# Designing a nanobody against a Crp-type helix-turn-helix protein

The target is an HTH Crp-type domain-containing protein from Comamonadaceae, and the sequence here may be just one domain of it. The site combines helical surface with nearby loops.

Target sequence: MNANMLFAKLVQHLTSYNDAAVLWILLKERADCKEIGVSVNEIASLQLCSTVAPKTVHRTIEKLRQMGFITVRVQHKSKTLVTVNRGAVLELLNQPLPERLPACSQKTFPFLDAWNVQLEAKAESNDQPSD

Starting nanobody (VHH): QVQLVETGGGLVQPGGSLRLSCTASGFTFSDNAMTWYRQAPGKQRELVAVIGLDGKYTNYTDSVRGRFTISRDNTKNMVYLQMNSLKPEDTAVYYCNVHGKDSWGQGTQVTVSS

The predicted pose of the binder on its target:
Amino acid sequence: MNANMLFAKLVQHLTSYNDAAVLWILLKERADCKEIGVSVNEIASLQLCSTVAPKTVHRTIEKLRQMGFITVRVQHKSKTLVTVNRGAVLELLNQPLPERLPACSQKTFPFLDAWNVQLEAKAESNDQPSD
Amino acid sequence: QVQLVETGGGLVQPGGSLRLSCTASGFTFSDNAMTWYRQAPGKQRELVAVIGLDGKYTNYTDSVRGRFTISRDNTKNMVYLQMNSLKPEDTAVYYCNVHGKDSWGQGTQVTVSS
């Protein structure tokens, strides 16, 4: 499943762009495999390009926690640590879509194909451990 | 260790109601979303309902939406499933579980039959 398909499916199942975006960012950072440090300001400014306020990201993280998709720990000096509940996300993605929602498609526009190639190339270079 | 005990199953006529209960122990109940699953004979286990940590977030599979209601009591470590307008297709063993985990109890049998 490529990055566009994962995000689209998260939007379809969560019916919230903000919830889907924050969860997708956490999965891209592999919070399903390890506990990661989270900066609400970095998510808002860098990952979401200041389209939402840091308070919105904070509320979204709390919402995802209440729904059981993530676990949040606060350490000393206000460090926020997040883990994604992989099982809960897989359960969500395995639910049938509402009957009126179409299946996701990547074939309708040539520029989307070029865009997906760029995303795959970036994911391979960014996800590799620095040696 | 996680322990989950389901009760409240039984035999009921179509259109009837049952309330299932799940007693949970061995983990911090209020820190976990909870689920109900069901498994009919010869079929795979399917998700029925999900409830969030504080009870405000719920979600249901389409076949039960509007008929079943999931709820929880964090002071008693209990999850409930109120099942109304029961149909023969609802006949299954019902299990509660910790959302996204793989810890199963014995389940409780629900049979909807004339």
């Amino acid at each position: 499943m490529n990055a566009n398909m994962l995000f689209a499916k998260l939007v379809q199942h969560l019916t919230s762009y903000n919830d889907a975006a924050v969860l997708w960012i956490l999965l891209k950072e592999r919070a399903d495999c390890k506990e990661i440090g989270v900066s609400v300001n970095e998510i808002a400014s860098l990952q979401l390009c200041s389209t939402v306020a840091p308070k919105t990201v904070h509320r979204t993280i709390e919402k995802l926690r209440q729904m059981g998709f993530i676990t949040v720990r606060v350490q000393h000096k206000s460090k926020t640590l997040v883990t994604v509940n992989r099982g809960a996300v897989l359960e969500l993605l395995n639910q049938p879509l509402p009957e009126r929602l179409p299946a996701c498609s990547q074939k309708t526009f040539p520029f989307l194909d070029a865009w997906n190639v760029q995303l795959e190339a970036k994911a391979e270079s960014n996800d590799q451990p620095s040696d | 260790q996680v322990q989950l005990v389901e009760t409240g199953g039984g035999l009921v006529q179509p259109g009837g109601s049952l309330r299932l209960s799940c007693t949970a122990s061995g983990f911090t109940f209020s820190d976990n979303a909870m689920t109900w699953y069901r498994q009919a004979p010869g079929k795979q286990r399917e998700l029925v309902a999900v409830i969030g940590l504080d009870g405000k977030y719920t979600n249901y599979t389409d076949s039960v939406r509007g008929r079943f209601t999931i709820s929880r009591d964090n002071t008693k470590n209990m999850v409930y499933l109120q099942m109304n307008s029961l149909k023969p297709e609802d006949t299954a063993v019902y299990y509660c579980n910790v959302h996204g985990k793989d810890s199963w109890g014995q389940g409780t049998q629900v049979t909807v039959s004339s």

All structures here, and all judgments of whether a mutation helps, hurts or preserves binding, are computed rather than measured. Numbering runs sequentially along each chain, not by an antibody scheme.

On the target, the site takes in helical residues R65, Q66, M67, G87, A88 and E91, and loop residues G68, F69, N85 and Q95. In the nanobody's CDR2, L53 rests against R65 and Q66, D54 meets Q66, and Y57 lies on M67. H99 in CDR3 reaches N85, A88 and E91. From the framework, Y37 hydrogen-bonds to E91 and L47 sits against Q95.

Each variant is made from the parent sequence, the best design so far, and compared with it. Mutations are always in the nanobody.

1. G100→H, in CDR3, is predicted to weaken binding greatly. The glycine grazes target N85, G87, A88 and E91, whereas the histidine variant cannot be placed reliably on the target. Glycine has no side chain and allows unusual backbone angles, so a ring may crowd the site or distort the loop.

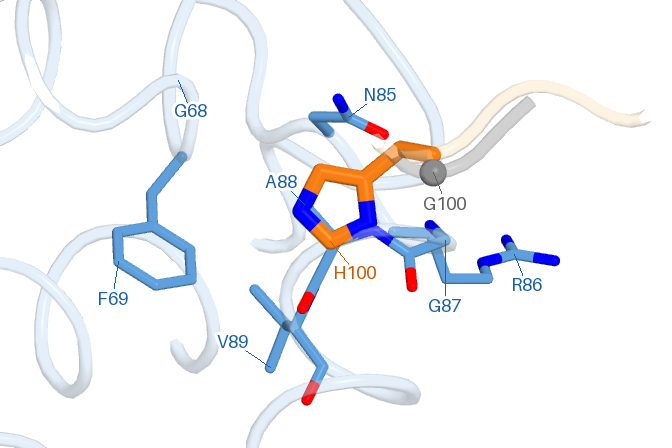
G100→H overlaid on the parent's pose near target N85, G87 and A88, with the old residue gray, the new one orange and target residues blue. Here and below, any dashes link polar atoms that lie close in one sampled model; the text follows the consensus of the predictions, so the two can differ.

2. G52→N, L53→I and Y57→F together make the nanobody far less likely to bind, by the model. In the parent, these CDR2 residues cover target R65 to M67, and L53 shares a main-chain hydrogen bond with Q66. Two of the swaps are chemically mild, yet no convincing complex emerges. Which mutation is responsible is unclear.

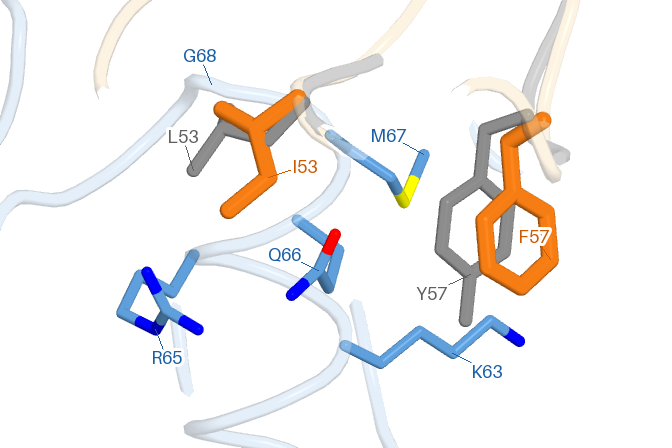
L53→I and Y57→F on the parent's pose, beside target R65, Q66 and M67.

3. With T35→S, Y57→S and K101→P, the predicted effect is strongly negative. T35 and K101 only brush target E91 and N85, respectively, while Y57 leans on M67. The variant's position is uncertain. Serine removes the ring that covers the methionine and proline restricts the CDR3 backbone, so either could contribute.

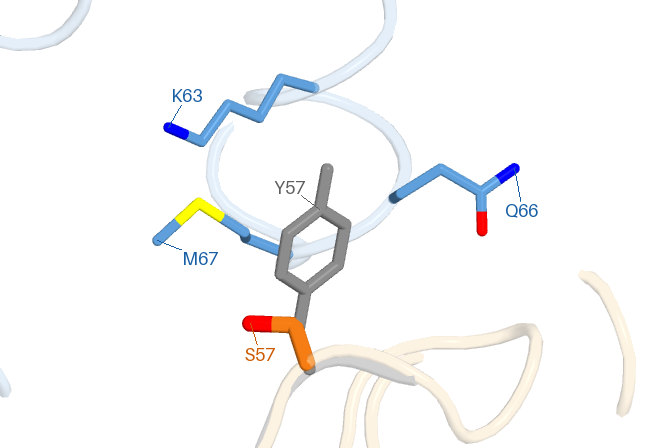
Y57→S on the parent's pose, with target K63, Q66 and M67.

4. D54→I, alone in CDR2, makes the modelled interface deteriorate sharply. The aspartate lies against target Q66 and hydrogen-bonds to it through its backbone. Isoleucine could in principle keep that bond, but no dependable arrangement is found. A branched, greasy side chain may suit neither this loop nor the polar glutamine.

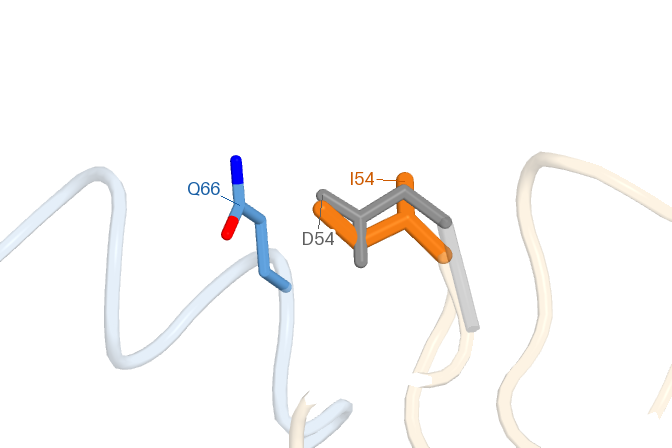
D54→I beside target Q66.

5. T35→P, L53→I and Y57→F are predicted to weaken binding severely. The parent's contacts from these positions, slight at target E91 and closer at R65 to M67, give way to an unresolved complex. Proline may disturb the strand at the end of CDR1, although the other two mutations also appear in variant 2, which fares badly without it.

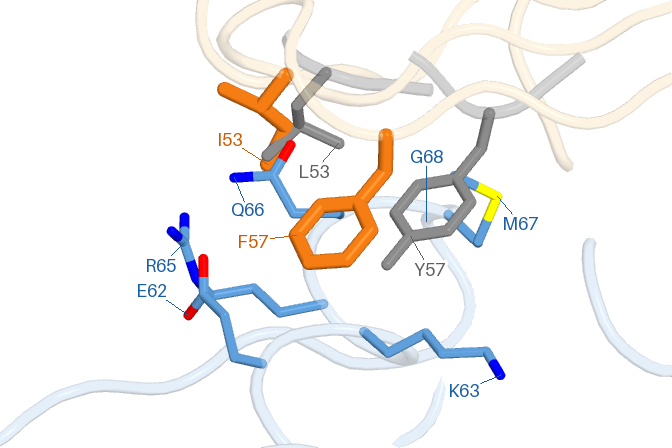
L53→I and Y57→F near target R65, Q66 and M67.

6. Combining G52→S, Y57→N and G100→L has a large negative predicted effect. Two glycines at the target's surface gain side chains, and the aromatic ring on target M67 becomes a small amide. Crowding and lost packing are both plausible, but there is no trustworthy bound structure to distinguish them.

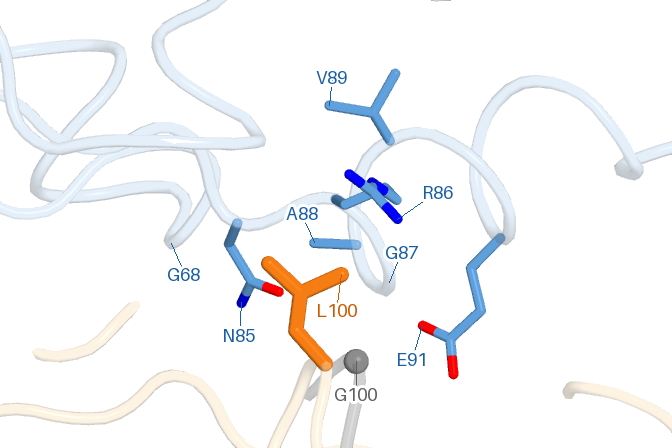
G100→L on the parent's pose, among target N85, G87, A88 and E91.

7. L53→F leaves the nanobody much less likely to bind, by the model. Leucine nestles against target R65 and Q66, whose side chains offer nonpolar stems beneath their polar tips. With phenylalanine, the nanobody has no clear placement. Both residues are hydrophobic, which suggests that size and shape matter here.

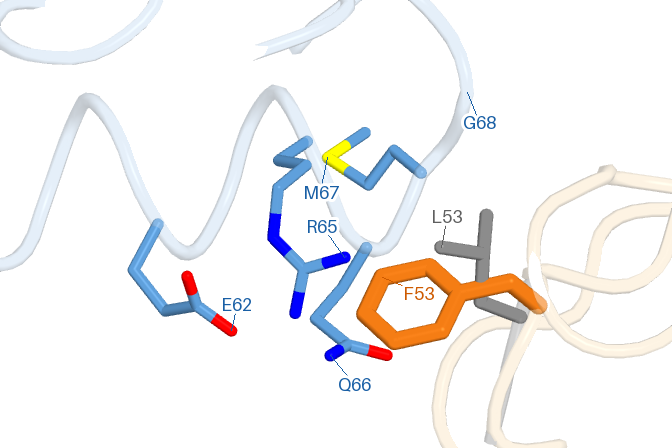
L53→F on the parent's pose, near target E62, R65 and Q66.

8. Under L53→E, Y57→F and G100→R, the modelled interface deteriorates badly. On paper, glutamate could pair with target R65, where the leucine sits, and arginine with target E91, near the glycine. No credible complex supports either pairing. Losing the leucine's packing or filling the glycine's space may outweigh any attraction.

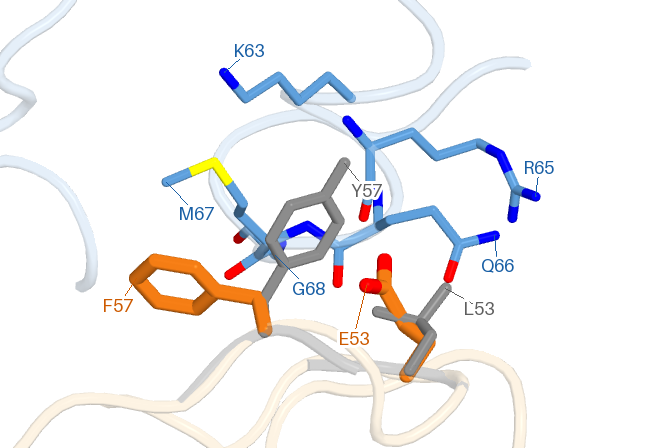
L53→E and Y57→F on the parent's pose, facing target R65, Q66 and M67.

9. G52→I, Y57→W and G100→D are predicted to weaken binding by a wide margin. All three add bulk where the parent meets the target, at Q66, M67 and around A88, respectively. The aspartate would also bring negative charge toward target E91. With no settled binding mode, clashes and repulsion remain guesses.

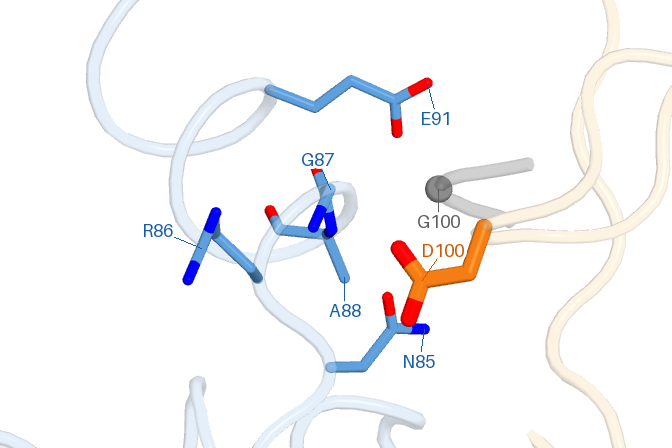
G100→D on the parent's pose, close to target N85, A88 and E91.

10. For G100→N alone, the predicted effect is strongly negative. The glycine's light contact with target N85, G87, A88 and E91 has no reliable counterpart in the variant. Asparagine is smaller than histidine and tolerates some glycine-like backbone shapes, so it seems that even a modest side chain is too much.

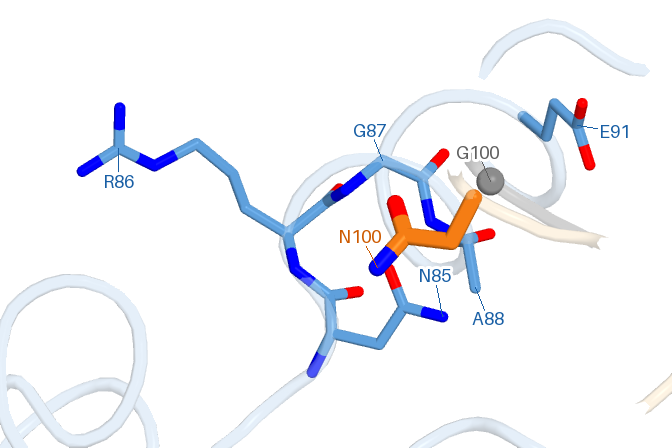
G100→N on the parent's pose, alongside target N85, G87, A88 and E91.

11. D54→Y makes binding far less likely, by the model. The aspartate fits against target Q66, but the tyrosine variant finds no definite seat. Tyrosine can hydrogen-bond where isoleucine's side chain cannot, so their shared problem may be bulk or the loss of the carboxylate.

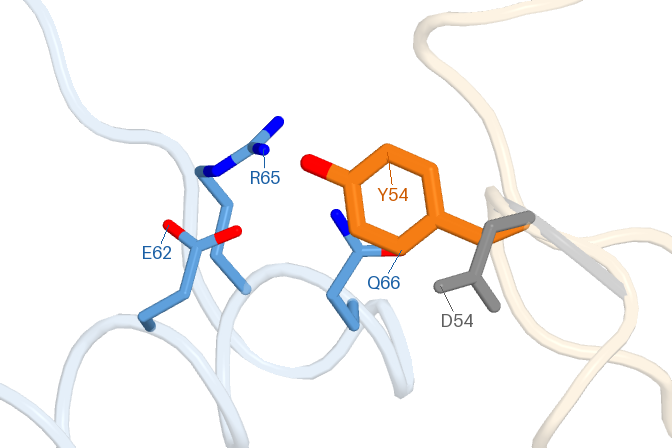
D54→Y on the parent's pose, with target E62, R65 and Q66.

12. With L53→Y, the modelled interface deteriorates steeply. Neither the leucine's packing on target R65 and Q66 nor its main-chain bond can be confirmed in the variant. Adding a hydroxyl does not rescue the ring tried in variant 7, suggesting that this spot is poorly shaped for aromatics.

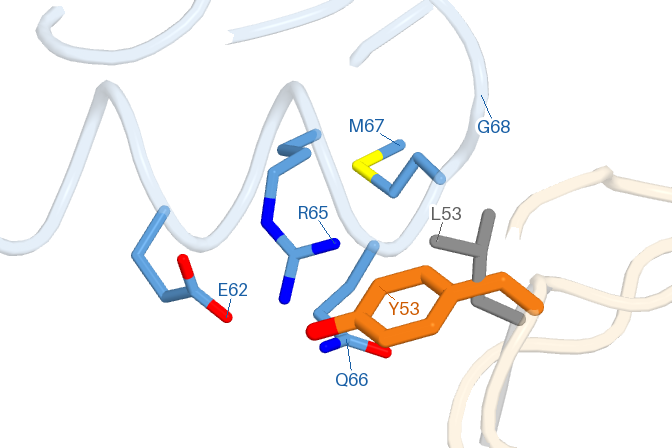
L53→Y on the parent's pose, next to target R65, Q66 and M67.

13. L53→N, D54→S and Y57→E are predicted to weaken binding drastically. They replace all three main CDR2 contacts with target R65 to M67, and no well-defined complex remains. Trading leucine and tyrosine for strongly polar residues probably removes useful nonpolar surface, though the individual effects cannot be separated.

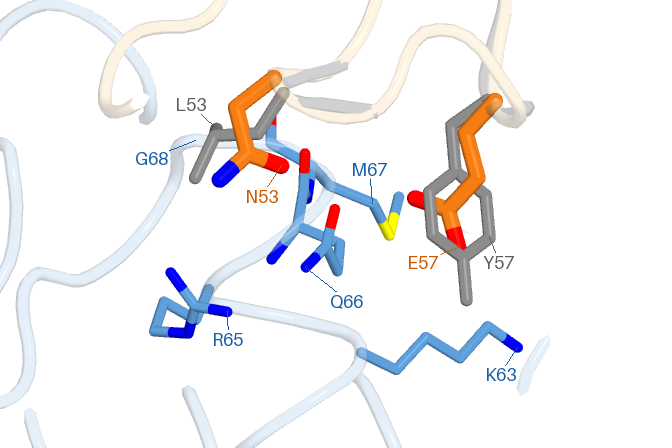
L53→N and Y57→E on the parent's pose, opposite target R65, Q66 and M67.

14. A33→S, in CDR1, is predicted to strengthen binding. Serine skims target M67 and G68 just as alanine does, with no new hydrogen bond to the target. Elsewhere, nanobody L47 gains contact with target E91. The local contacts do not explain the gain, though a small shift in seating might. This variant becomes the parent sequence.

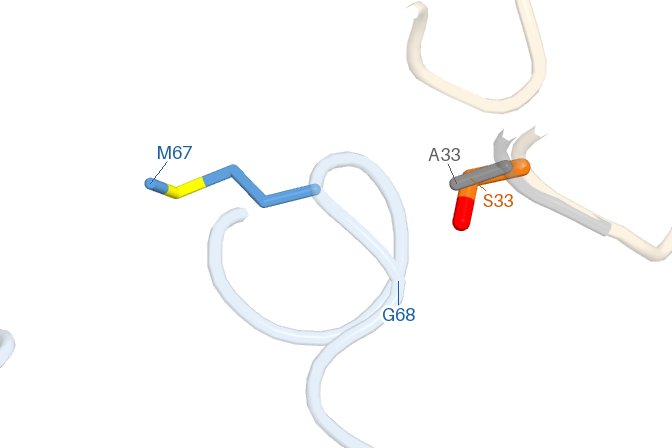
A33→S beside target M67 and G68.

15. K101→R, in CDR3, leaves predicted binding essentially unchanged. Lysine only just reaches target N85, and arginine makes no lasting contact with the target. The position appears peripheral, and the swap preserves its charge. The parent sequence keeps K101.

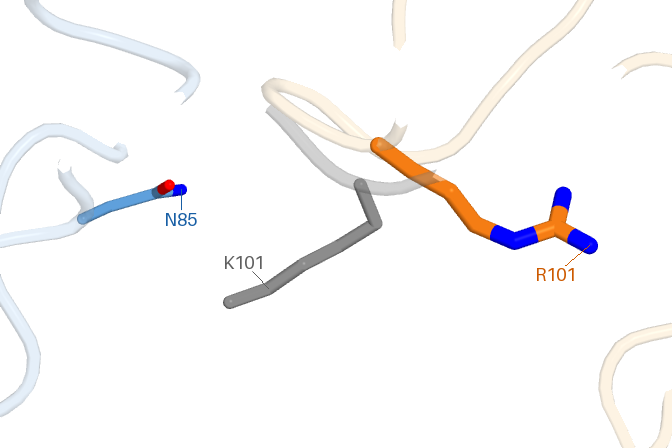
K101→R with target N85.

16. With S33→A, H99→R and K101→R, the modelled interface improves. R99 keeps the histidine's backbone hydrogen bond to target N85 and its contact with A88. It also forms a salt bridge with E91 where histidine makes a hydrogen bond, lies against F69, and hydrogen-bonds to the backbone of M67. The restored A33 lightly touches target Q66 to G68, R101 has no steady partner, and nanobody L53 gains another hydrogen bond to Q66. Arginine's reach and charge at 99 offer the likeliest explanation, but that mutation is not tested alone. All three are carried into the new parent sequence.

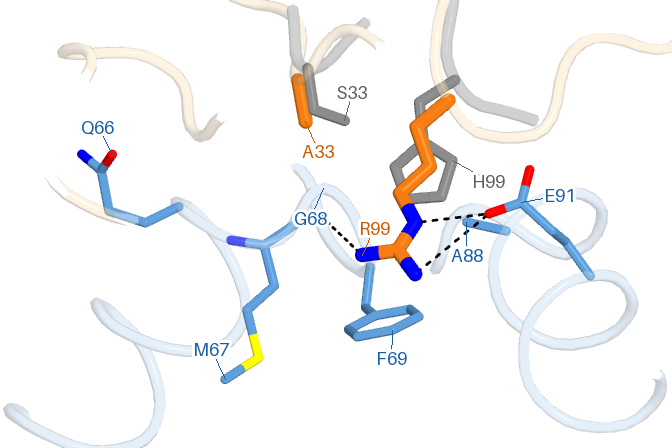
H99→R and S33→A among target M67, F69, A88 and E91.

17. L53→Y, D54→Y and G100→M have a heavily negative predicted effect. They enlarge both residues that hydrogen-bond to target Q66, as well as the glycine beside target A88, and the nanobody can no longer be positioned with confidence. Each tyrosine is already damaging alone, and the improved parent does not absorb this combination.

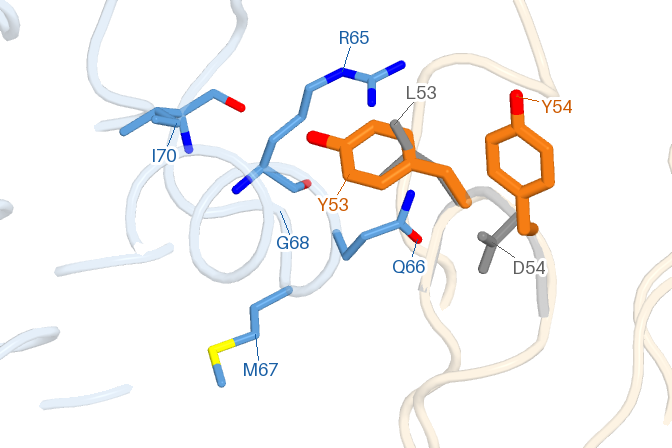
L53→Y and D54→Y on the parent's pose, near target R65, Q66 and M67.

18. D54→S is predicted to weaken binding. Serine retains the backbone hydrogen bond to target Q66 and adds one from its side chain, while nanobody Y57 picks up contact with target K63. These additions do not explain the decline. It is milder than with isoleucine or tyrosine in the earlier parent, so small size may help, with aspartate's charge or influence on the loop supplying something more. D54 stays.

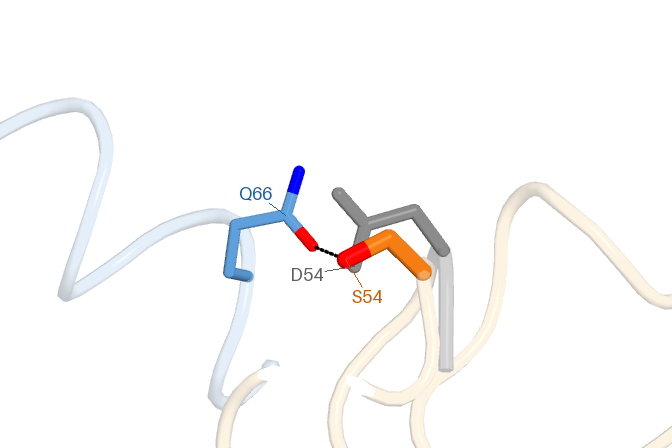
D54→S next to target Q66.

The best design overall is variant 16: QVQLVETGGGLVQPGGSLRLSCTASGFTFSDNAMTWYRQAPGKQRELVAVIGLDGKYTNYTDSVRGRFTISRDNTKNMVYLQMNSLKPEDTAVYYCNVRGRDSWGQGTQVTVSS

Because position 33 returns to alanine, it differs from the start only by H99→R and K101→R. By the model, it is far more likely to bind than the starting nanobody, although confidence in its predicted interface is moderate.

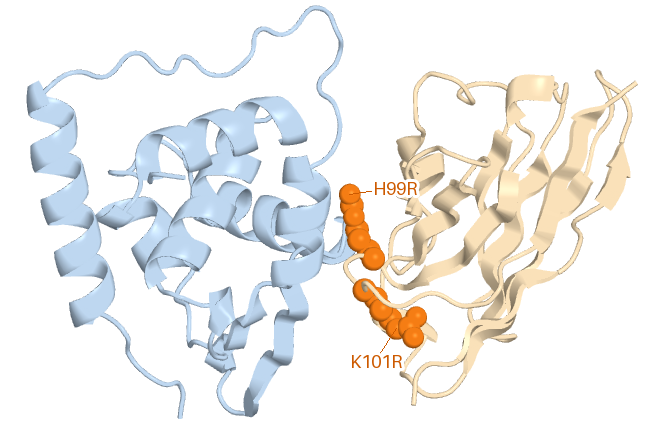
The whole final complex, with the target pale blue, the nanobody pale orange and the side chains from H99→R and K101→R as orange spheres.

The predictions favor a binder that holds two neighboring patches of this target. Around target E91, they favor a long, positively charged side chain at nanobody position 99, where arginine pairs with the acid and also reaches M67, F69 and A88. Framework Y37 supplies a hydrogen bond to E91, and L47 offers nonpolar contact with Q95. Along target R65 to M67, they favor an aliphatic leucine at 53, a compact aspartate at 54 and the backbone hydrogen bonds both make to Q66. Tyrosine at 57 covers M67, though it is only ever changed alongside other residues.

The changes to avoid, by these predictions, are aromatic rings at 53, bulky residues at 54 and side chains in place of G100, whose light contacts understate its importance. Position 101 accepts either lysine or arginine. Extra contacts alone are a poor guide, since serine at 54 adds a hydrogen bond and still lowers predicted binding.